# Side-chain changes in a minibinder against a Bacteroidota VOC domain protein

The target was a VOC domain-containing protein from Bacteroidota, and the starting design was a 65-residue minibinder.

Target sequence: MNLNHLNLSVPDLAAARSFFETYLEFTCVDSKQNEVLSVLHGDNGFILVLMSEKMNREGNHRYPDSFHIGFYLTDEQEVLNKFDQFSSAGLVMEHAPQRIRKVFGFYYMHQNILIEIVCELNEVID

Starting design: MSKKERQFYIRLFLIALNIYMMGTRNLEEAKEAGKLTDEEVAETREDLGDILDVVIEFYEKIANS

Co-folded model of the target and the binder:
């Protein structure tokens, strides 16, 4: 069983679409621009749907602080490269990449959604 | 809009959205496999745009209720 798709509400749809396309290797496949939703294709047939929270019945809905989505990169160098990409673009991360148990990586808050960018650590047996 | 009427439009929205997502994936797969002419790709993109209009219409009914 594979996770096939995820649907997320965001305050600024255009900015979220640009973020996921520019930094997280998604491609928006919509035939025309709209202010309601964007369908993005990721790896292995995964689909991310971004929806404007402006269409929510009760207005803005904040995700809990512990809500997050995670992206696994190949190795530490790829994590460092991604962090440099974010930093060079002026994106603000609270901490530089660091080891947390069995992963190495960093976090970025995009429109109240916590993004985890990590790789798995391979311990050297010696 | 009543709670049950809202649930009805949520169902229609989910159905239309699923068709749209599946169609966009199938179009990309067929393009990469070389199974479509340029004209067939263009026609399919236009049809997907019509389905997207339906998705947006149902979503807006939900959001404006």
């Amino acid at each position: 069983m594979n996770l096939n798709h995820l649907n997320l509400s965001v305050p600024d749809l255009a900015a979220a679409r640009s973020f996921f396309e520019t930094y997280l290797e998604f491609t928006c496949v919509d035939s025309k621009q709209n202010e309601v939703l964007s369908v993005l294709h990721g790896d292995n047939g995964f689909i991310l749907v971004l929806m404007s929270e402006k269409m929510n019945r009760e207005g803005n809905h904040r995700y809990p602080d512990s809500f997050h989505i995670g992206f696994y990169l190949t190795d530490e160098q790829e994590v460092l490269n991604k962090f440099d990409q974010f930093s060079s673009a002026g994106l603000v991360m609270e901490h530089a990449p660091q080891r947390i148990r069995k992963v190495f990586g960093f976090y970025y808050m995009h429109q109240n959604i916590l993004i985890e960018i990590v790789c798995e650590l391979n311990e050297v047996i010696d | 809009m009543s709670k049950k009427e809202r649930q009805f439009y949520i169902r229609l929205f989910l159905i239309a959205l699923n068709i749209y997502m599946m169609g966009t994936r199938n179009l990309e797969e067929a393009k990469e496999a070389g199974k479509l002419t340029d004209e067939e790709v263009a026609e399919t993109r236009e049809d997907l745009g019509d389905i997207l209009d339906v998705v947006i219409e149902f979503y807006e009914k939900i959001a404006n209720s």

The binder laid two helices across the target's strands and neighbouring loops. On helix 1, Phe13 rested on target Met51, and Met21 covered target His5, Val39, Ile47 and Val49. Binder Tyr20 and Thr24 hydrogen-bonded to target Asp30 and His41, respectively. On helix 2, Asp53 formed a salt bridge with target Lys32, while Tyr59 lay against target Val36, Met51 and Met55 and hydrogen-bonded to the backbone of Ser52.

Every structure and effect here came from comparing computer predictions, and none was measured. Each step applied its changes to the best design so far, called the template.

## Step 1: Binder Arg6 and Thr24

Changing arginine 6 to asparagine and threonine 24 to valine was predicted to be highly detrimental to binding. The variant could not be placed reliably on the target. Arg6 had leaned on target Arg57 despite their like charges, and Thr24 had touched target Val29 while bonding to His41. Valine resembles threonine but lacks the hydroxyl, which may have mattered, although either change could have been responsible.

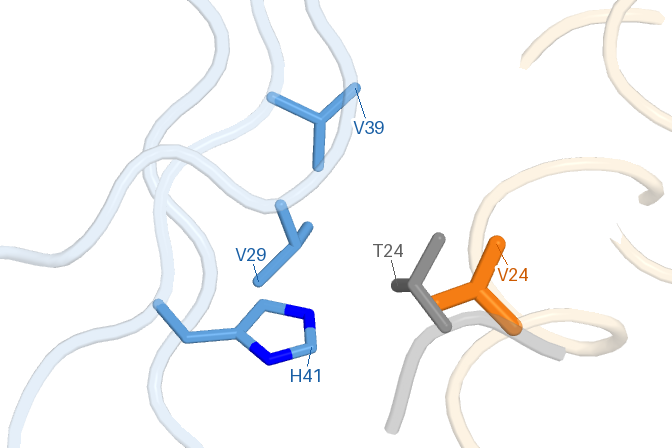
Threonine 24 to valine near target Val29, Val39 and His41, with the old side chain gray, the new one orange and target residues blue. Dashes in these pictures mark polar contacts in a single prediction; some don't hold up in repeat predictions, and the text doesn't count them.

## Step 2: Binder Tyr20, Leu52 and Glu60

The variant with tyrosine 20 to valine, leucine 52 to alanine and glutamate 60 to arginine was expected to bind far less tightly than the template. No dependable pose emerged. Tyr20 had bonded to target Asp30 and covered Val39, a span too long for valine. Leu52 had only grazed the target, and Glu60 had touched target Met55. Losing the tyrosine was a plausible cause, but it was not tested alone.

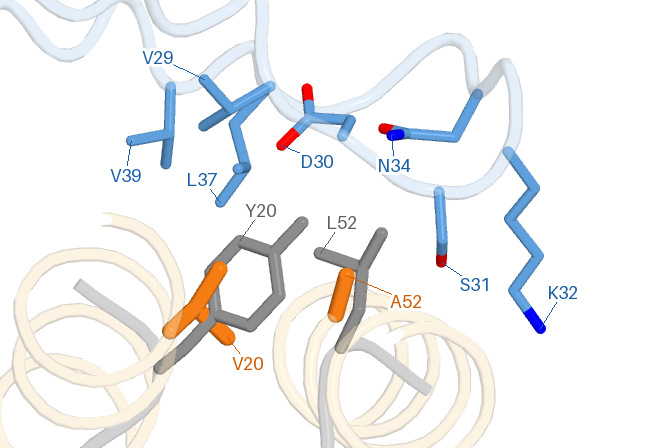
Tyrosine 20 to valine and leucine 52 to alanine, laid onto the earlier pose near target Asp30, Lys32, Leu37 and Val39.

## Step 3: Binder Leu52 and Tyr59

Leucine 52 to arginine with tyrosine 59 to phenylalanine gave a likely better binder than the template. Where leucine had scarcely met the target, the longer, polar Arg52 hydrogen-bonded to target Ser31. Phe59 gave up the hydroxyl's bond but lay against target Val36, Met51, Ser52, Lys54 and Met55. Binder Arg6 gained a bond to the target's Met55 backbone, while binder Asp53 lost its salt bridge with target Lys32, suggesting that this pairing was dispensable. Both changes entered the template, their separate shares unresolved.

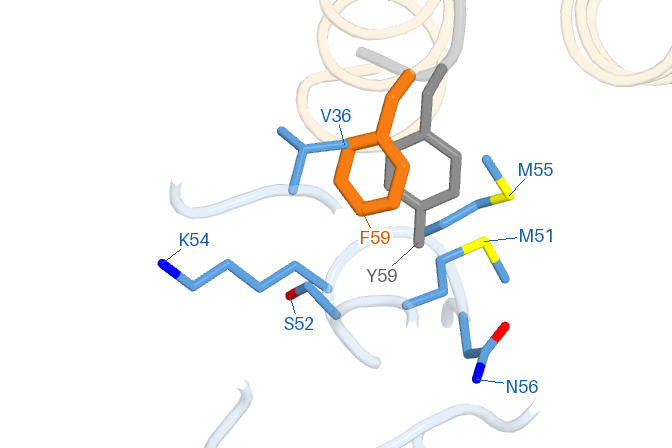
Tyrosine 59 to phenylalanine among target Val36, Met51, Ser52, Lys54 and Met55.

## Step 4: Binder Met21 and Phe59

Introduced into the template, methionine 21 to serine and phenylalanine 59 to tyrosine produced a large loss in predicted binding. The model found no trustworthy placement. Met21 had covered target His5, Ile47 and Val49, a largely greasy strand surface that a small, polar serine would leave bare. Since the starting design had docked with Tyr59, the serine was the stronger suspect.

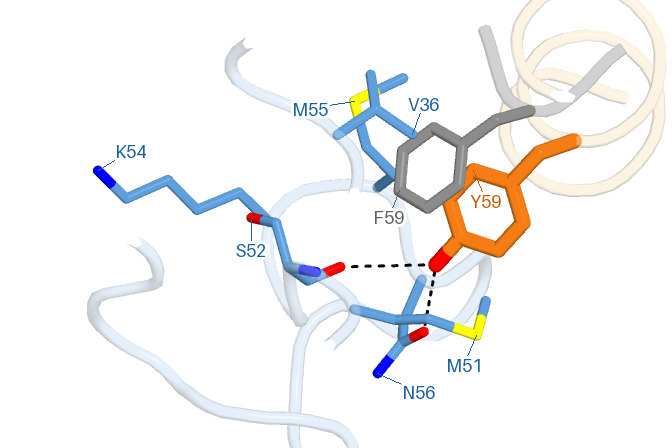
Phenylalanine 59 to tyrosine beside target Val36, Met51, Met55 and Asn56.

## Step 5: Binder Phe13 and Ala63

Taken together, phenylalanine 13 to aspartate and alanine 63 to serine appeared in the model to disfavor binding strongly. The docking became uncertain. Phe13 had rested on target Met51 and Met55, and Ala63 on target Lys54. Placing a carboxylate against methionines would strip it of water without offering a partner, which probably outweighed the milder change at 63.

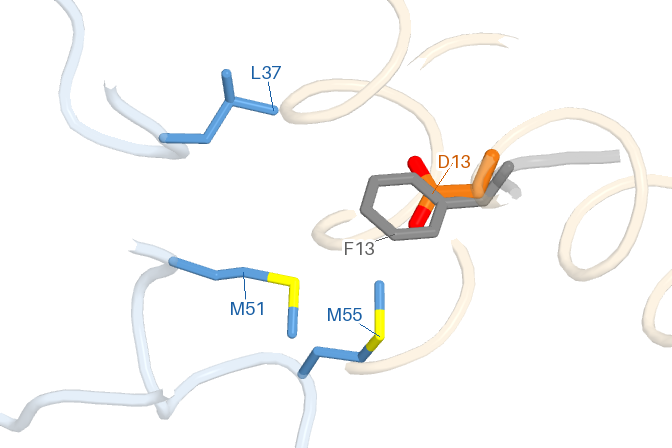
Phenylalanine 13 to aspartate, laid onto the earlier pose near target Leu37, Met51 and Met55.

## Step 6: Binder Glu28

With glutamate 28 changed to arginine, the predicted interaction benefited. Glu28, on helix 1, had hardly reached target His41, whereas Arg28 settled against it. Arginine's length and flat guanidinium group suit contact with a histidine ring, a reasonable explanation for the gain. The change was carried forward.

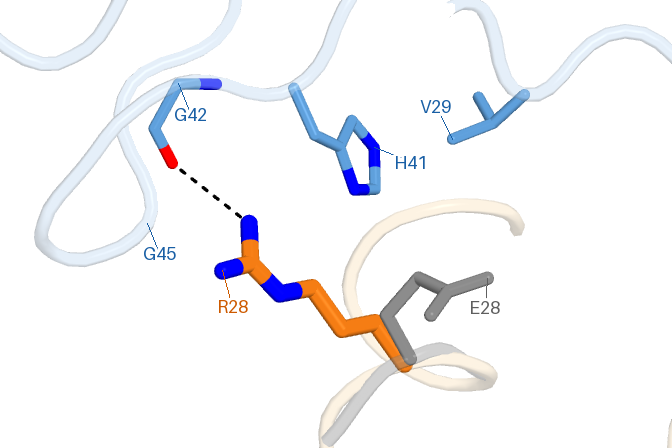
Glutamate 28 to arginine near target Val29, His41, Gly42 and Gly45.

## Step 7: Binder Arg45 and Phe59

For predicted binding, arginine 45 to glutamate with phenylalanine 59 to tyrosine was very detrimental. Arg45 had donated hydrogen bonds to the backbone of target Val29 and Asp30. Glutamate cannot do that, and Glu45 merely touched target Ser31. Tyr59 found a bond to target Asn56 but left Ser52 and Lys54, and binder Arg52 and Arg6 lost their bonds to the target. An acid near target Asp30 may have been unwelcome, though the tyrosine could also have contributed.

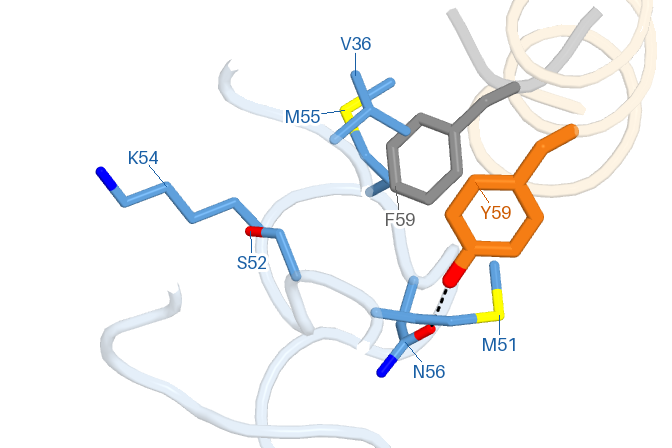
Phenylalanine 59 to tyrosine with target Val36, Ser52, Lys54, Met55 and Asn56.

## Step 8: Binder Lys3, Phe13 and Lys61

The variant with lysine 3 to glutamate, phenylalanine 13 to methionine and lysine 61 to isoleucine was predicted to bind more tightly than the template. Lys3 had made no lasting contact, but Glu3 formed a salt bridge with target Arg57. Met13 kept the phenylalanine's contacts with target Met51 and Met55, and binder Ala63 now touched that Met55 too. Position 61 had no stable contact before or after. The charge pairing was the most visible explanation, but was not isolated. All three changes joined the template.

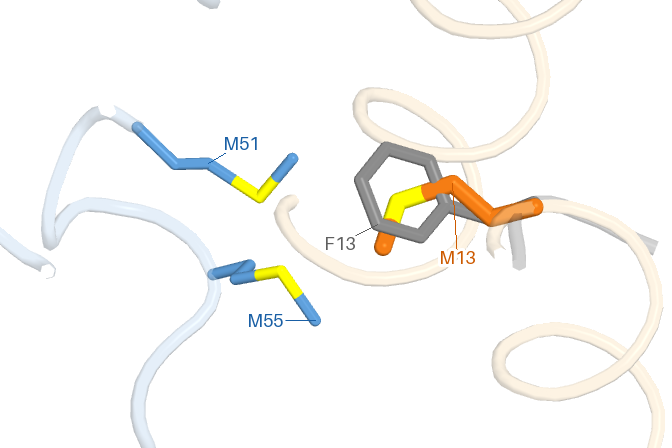
Phenylalanine 13 to methionine beside target Met51 and Met55.

## Step 9: Binder Arg52

Arginine 52 to histidine made a likely much poorer binder than the template. His52 gave up the bond to target Ser31, instead touching Asp30 and bonding to Asn34 and the Leu37 backbone. Target Leu37 gained contact with binder Leu17 and lost it with binder Val55. The new bonds evidently did not compensate, so arginine's reach or charge may have mattered more than hydrogen bonding as such.

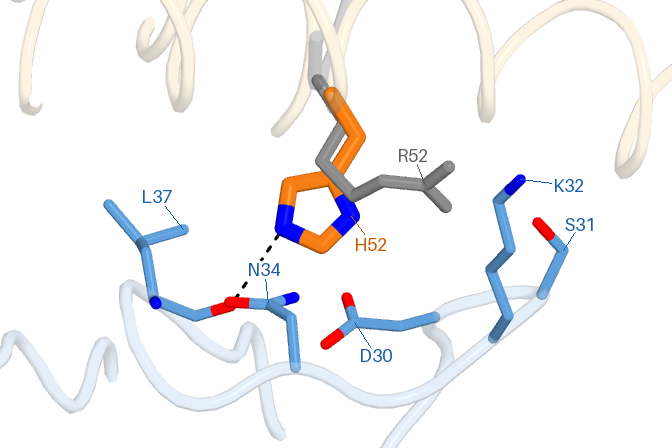
Arginine 52 to histidine among target Asp30, Ser31, Asn34 and Leu37.

## Step 10: Binder Ile10, Glu60 and Ala63

Isoleucine 10 to lysine, glutamate 60 to serine and alanine 63 to glutamate together produced a steep loss in computed binding. Ile10 and Ala63 had both touched target Met55. Lys10 made no lasting contact, Glu63 moved to target Lys54, and Ser60 lost a faint touch on target Val36. Binder Arg45 also lost its bonds to the target backbone. Replacing the nonpolar cover of Met55 with charges was a plausible cause.

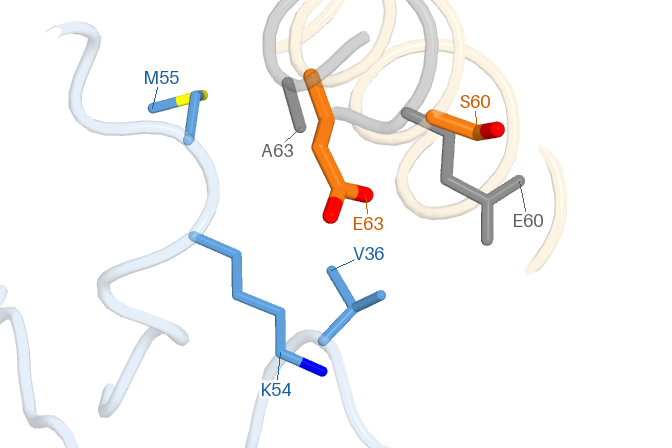
Alanine 63 to glutamate and glutamate 60 to serine near target Val36, Lys54 and Met55.

## Step 11: Binder Phe59

Taken on its own, phenylalanine 59 to glycine appeared to disfavor predicted binding heavily. The ring had filled the space among target Val36, Met51, Ser52, Lys54 and Met55, while glycine only brushed Val36 and Met55. The binder shifted: its Tyr20 traded target Asp30 for His41, and its Met13 and Met21 slipped off target Met51 and Val49, respectively. The ring seemed to anchor the whole pose, though glycine may also have loosened the helix.

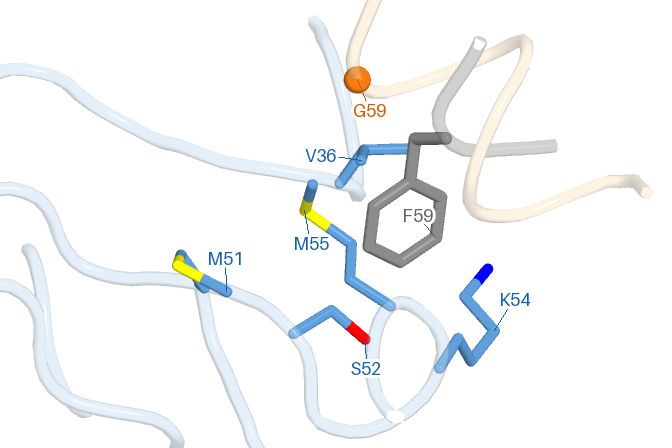
Phenylalanine 59 to glycine among target Val36, Met51, Ser52, Lys54 and Met55.

## Step 12: Binder Arg52

With arginine 52 returned to leucine, the modelled interaction suffered greatly. Leu52 only skimmed target Ser31, Lys32, Asn34 and Leu37, and binder Arg45 lost its hold on the target's Val29 to Ser31 stretch. The arginines may have secured this polar loop together. This single reversal supported a real contribution from Arg52 in step 3.

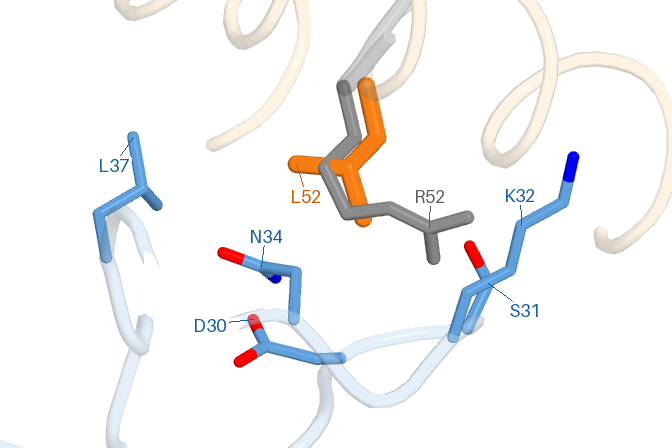
Arginine 52 to leucine near target Ser31, Lys32, Asn34 and Leu37.

## Step 13: Binder Thr24, Arg52 and Ile62

Threonine 24 to tyrosine, arginine 52 to aspartate and isoleucine 62 to tryptophan were jointly predicted to be severely detrimental. No credible complex was obtained. Thr24 had fitted against target Val29 and His41, and Ile62 against target Met55, so large rings might have crowded either site. Aspartate also put a short acid near target Asp30. Given steps 9 and 12, losing Arg52 might have been enough.

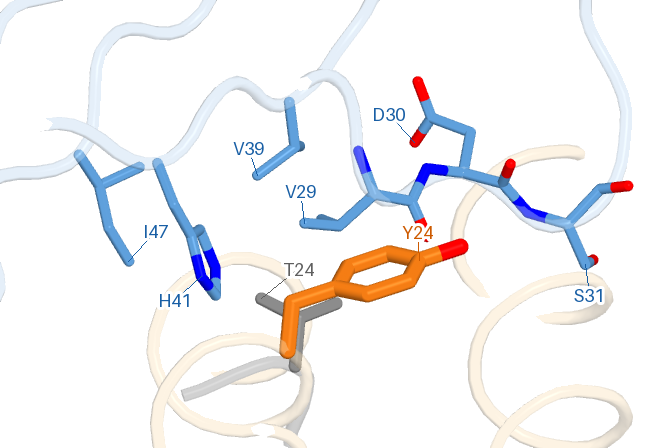
Threonine 24 to tyrosine, laid onto the earlier pose near target Val29, Asp30, Val39 and His41.

## Step 14: Binder Glu46 and Ile62

The variant with glutamate 46 to leucine and isoleucine 62 to tyrosine was expected to bind less tightly than the template. Position 46 stayed in marginal contact with target Ser31. Tyr62 kept target Met55 and reached Arg57, but binder Arg6 lost its bond to that methionine's backbone and binder Ala63 lost touch with it. The larger ring may have displaced its neighbours, although the leucine's effect was not separated.

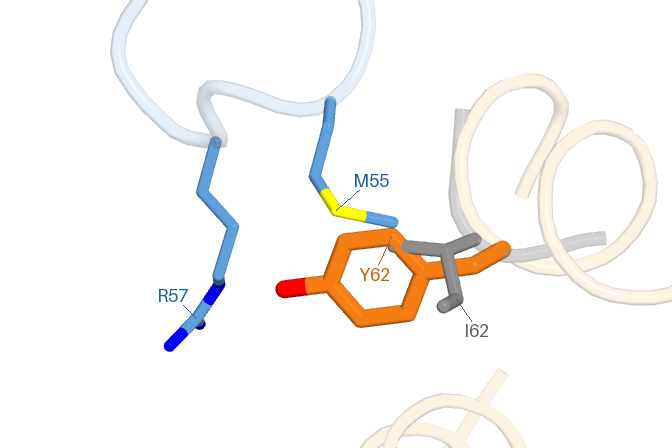
Isoleucine 62 to tyrosine beside target Met55 and Arg57.

## Step 15: Binder Met13 and Arg28

Reverting methionine 13 to phenylalanine and arginine 28 to glutamate gave a likely poorer binder. Phe13 touched target Met51 and Met55 as methionine had. Arg28 had been both resting on and hydrogen-bonding to target His41, which Glu28 scarcely reached. Binder Arg45 lost its bond to target Asp30, and binder Ala63 left target Met55. The result agreed with step 6 and left the preference at position 13 unsettled.

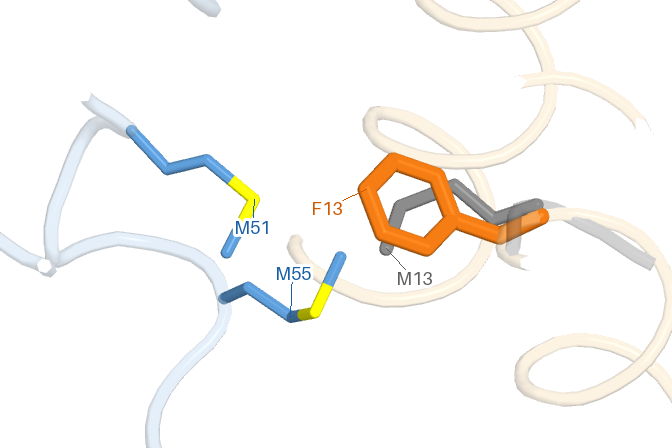
Methionine 13 to phenylalanine against target Met51 and Met55.

## Step 16: Binder Glu60

Introduced into the template, glutamate 60 to threonine produced essentially no net change in predicted binding. Glu60 had only grazed target Val36, and Thr60 made no persistent contact, consistent with a peripheral position. The template kept its glutamate.

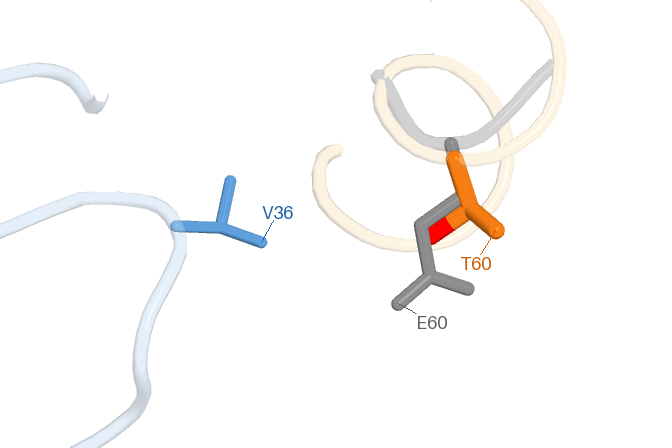
Glutamate 60 to threonine near target Val36.

## Step 17: Binder Arg25

On its own, arginine 25 to threonine appeared roughly neutral for computed binding. Arg25 had bonded to target Asn4 and the Gly45 backbone and leaned on Ile47, whereas Thr25 just brushed target His41 and Ile47. Binder Arg45 also lost its bond to target Asp30. The contacts did not explain why these losses cost so little. The template kept Arg25.

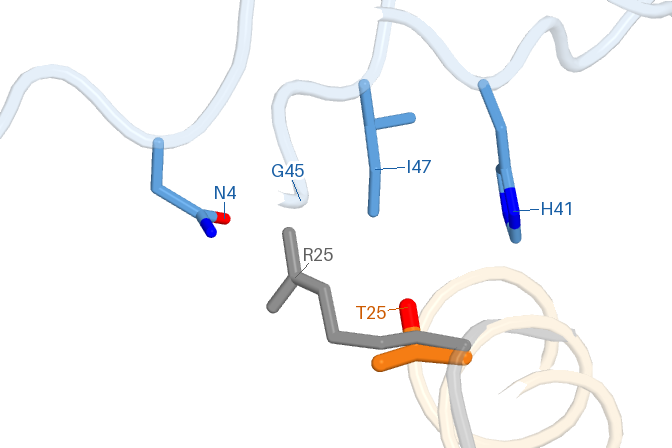
Arginine 25 to threonine near target Asn4, His41, Gly45 and Ile47.

## Step 18: Binder Arg45, Glu46 and Ile56

With arginine 45 to asparagine, glutamate 46 to glutamine and isoleucine 56 to valine, the predicted interaction suffered. Asn45 no longer bonded to the target's Val29 and Asp30 backbone, and Gln46 lost a faint contact with target Ser31. Val56 held target Val36 but not Asn34. Binder Met21 left target Val49, while binder Tyr20 gained target Leu37. Shorter side chains at 45 and 56 probably loosened the fit, in unknown proportions.

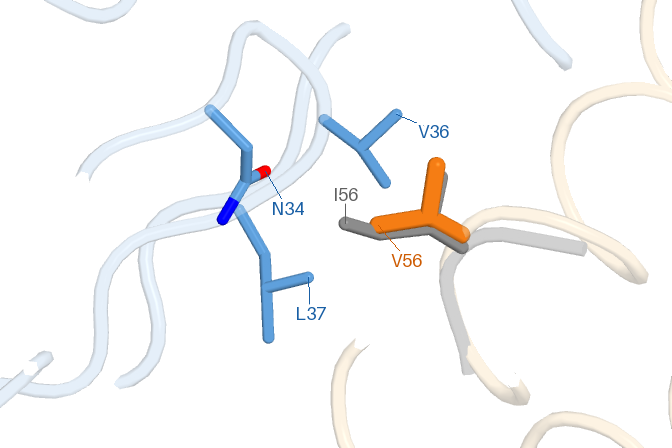
Isoleucine 56 to valine near target Asn34, Val36 and Leu37.

## The final design

The best design was the template from step 8, carrying Glu3, Met13, Arg28, Arg52, Phe59 and Ile61. It was predicted to bind far better than the starting design, with a confidently modelled interface.

Final sequence: MSEKERQFYIRLMLIALNIYMMGTRNLREAKEAGKLTDEEVAETREDLGDIRDVVIEFFEIIANS

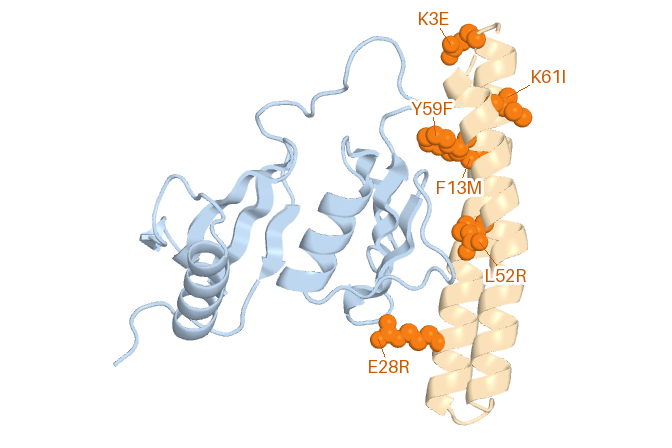
The final complex, with the target pale blue, the binder pale orange and side chains that differ from the start as orange spheres.

## What the predictions favor against this target

The predictions favored a nonpolar core. Binder Phe59 supplied a bulky anchor among target Val36, Met51 and Met55, with binder Ile10, Met13, Ile62 and Ala63 also covering that Met55. Binder Leu17 and Met21 covered the target strands around Val49.

Around this core, they favored long, polar side chains. The best supported were binder Arg52 at target Ser31 and binder Arg28 at target His41, each tested alone. Evidence from combined changes also favored binder Arg45 and Tyr20 at target Asp30, a small hydroxyl-bearing residue at 24, and an acid at 3 facing target Arg57. Binder positions 25 and 60 each tolerated threonine.

The clearest things to avoid were glycine at binder position 59 and histidine or leucine at 52. Less certainly, the predictions disfavored charges against the target's methionines, serine at binder position 21, a shorter or acidic residue at 45, and large rings at 24 or 62.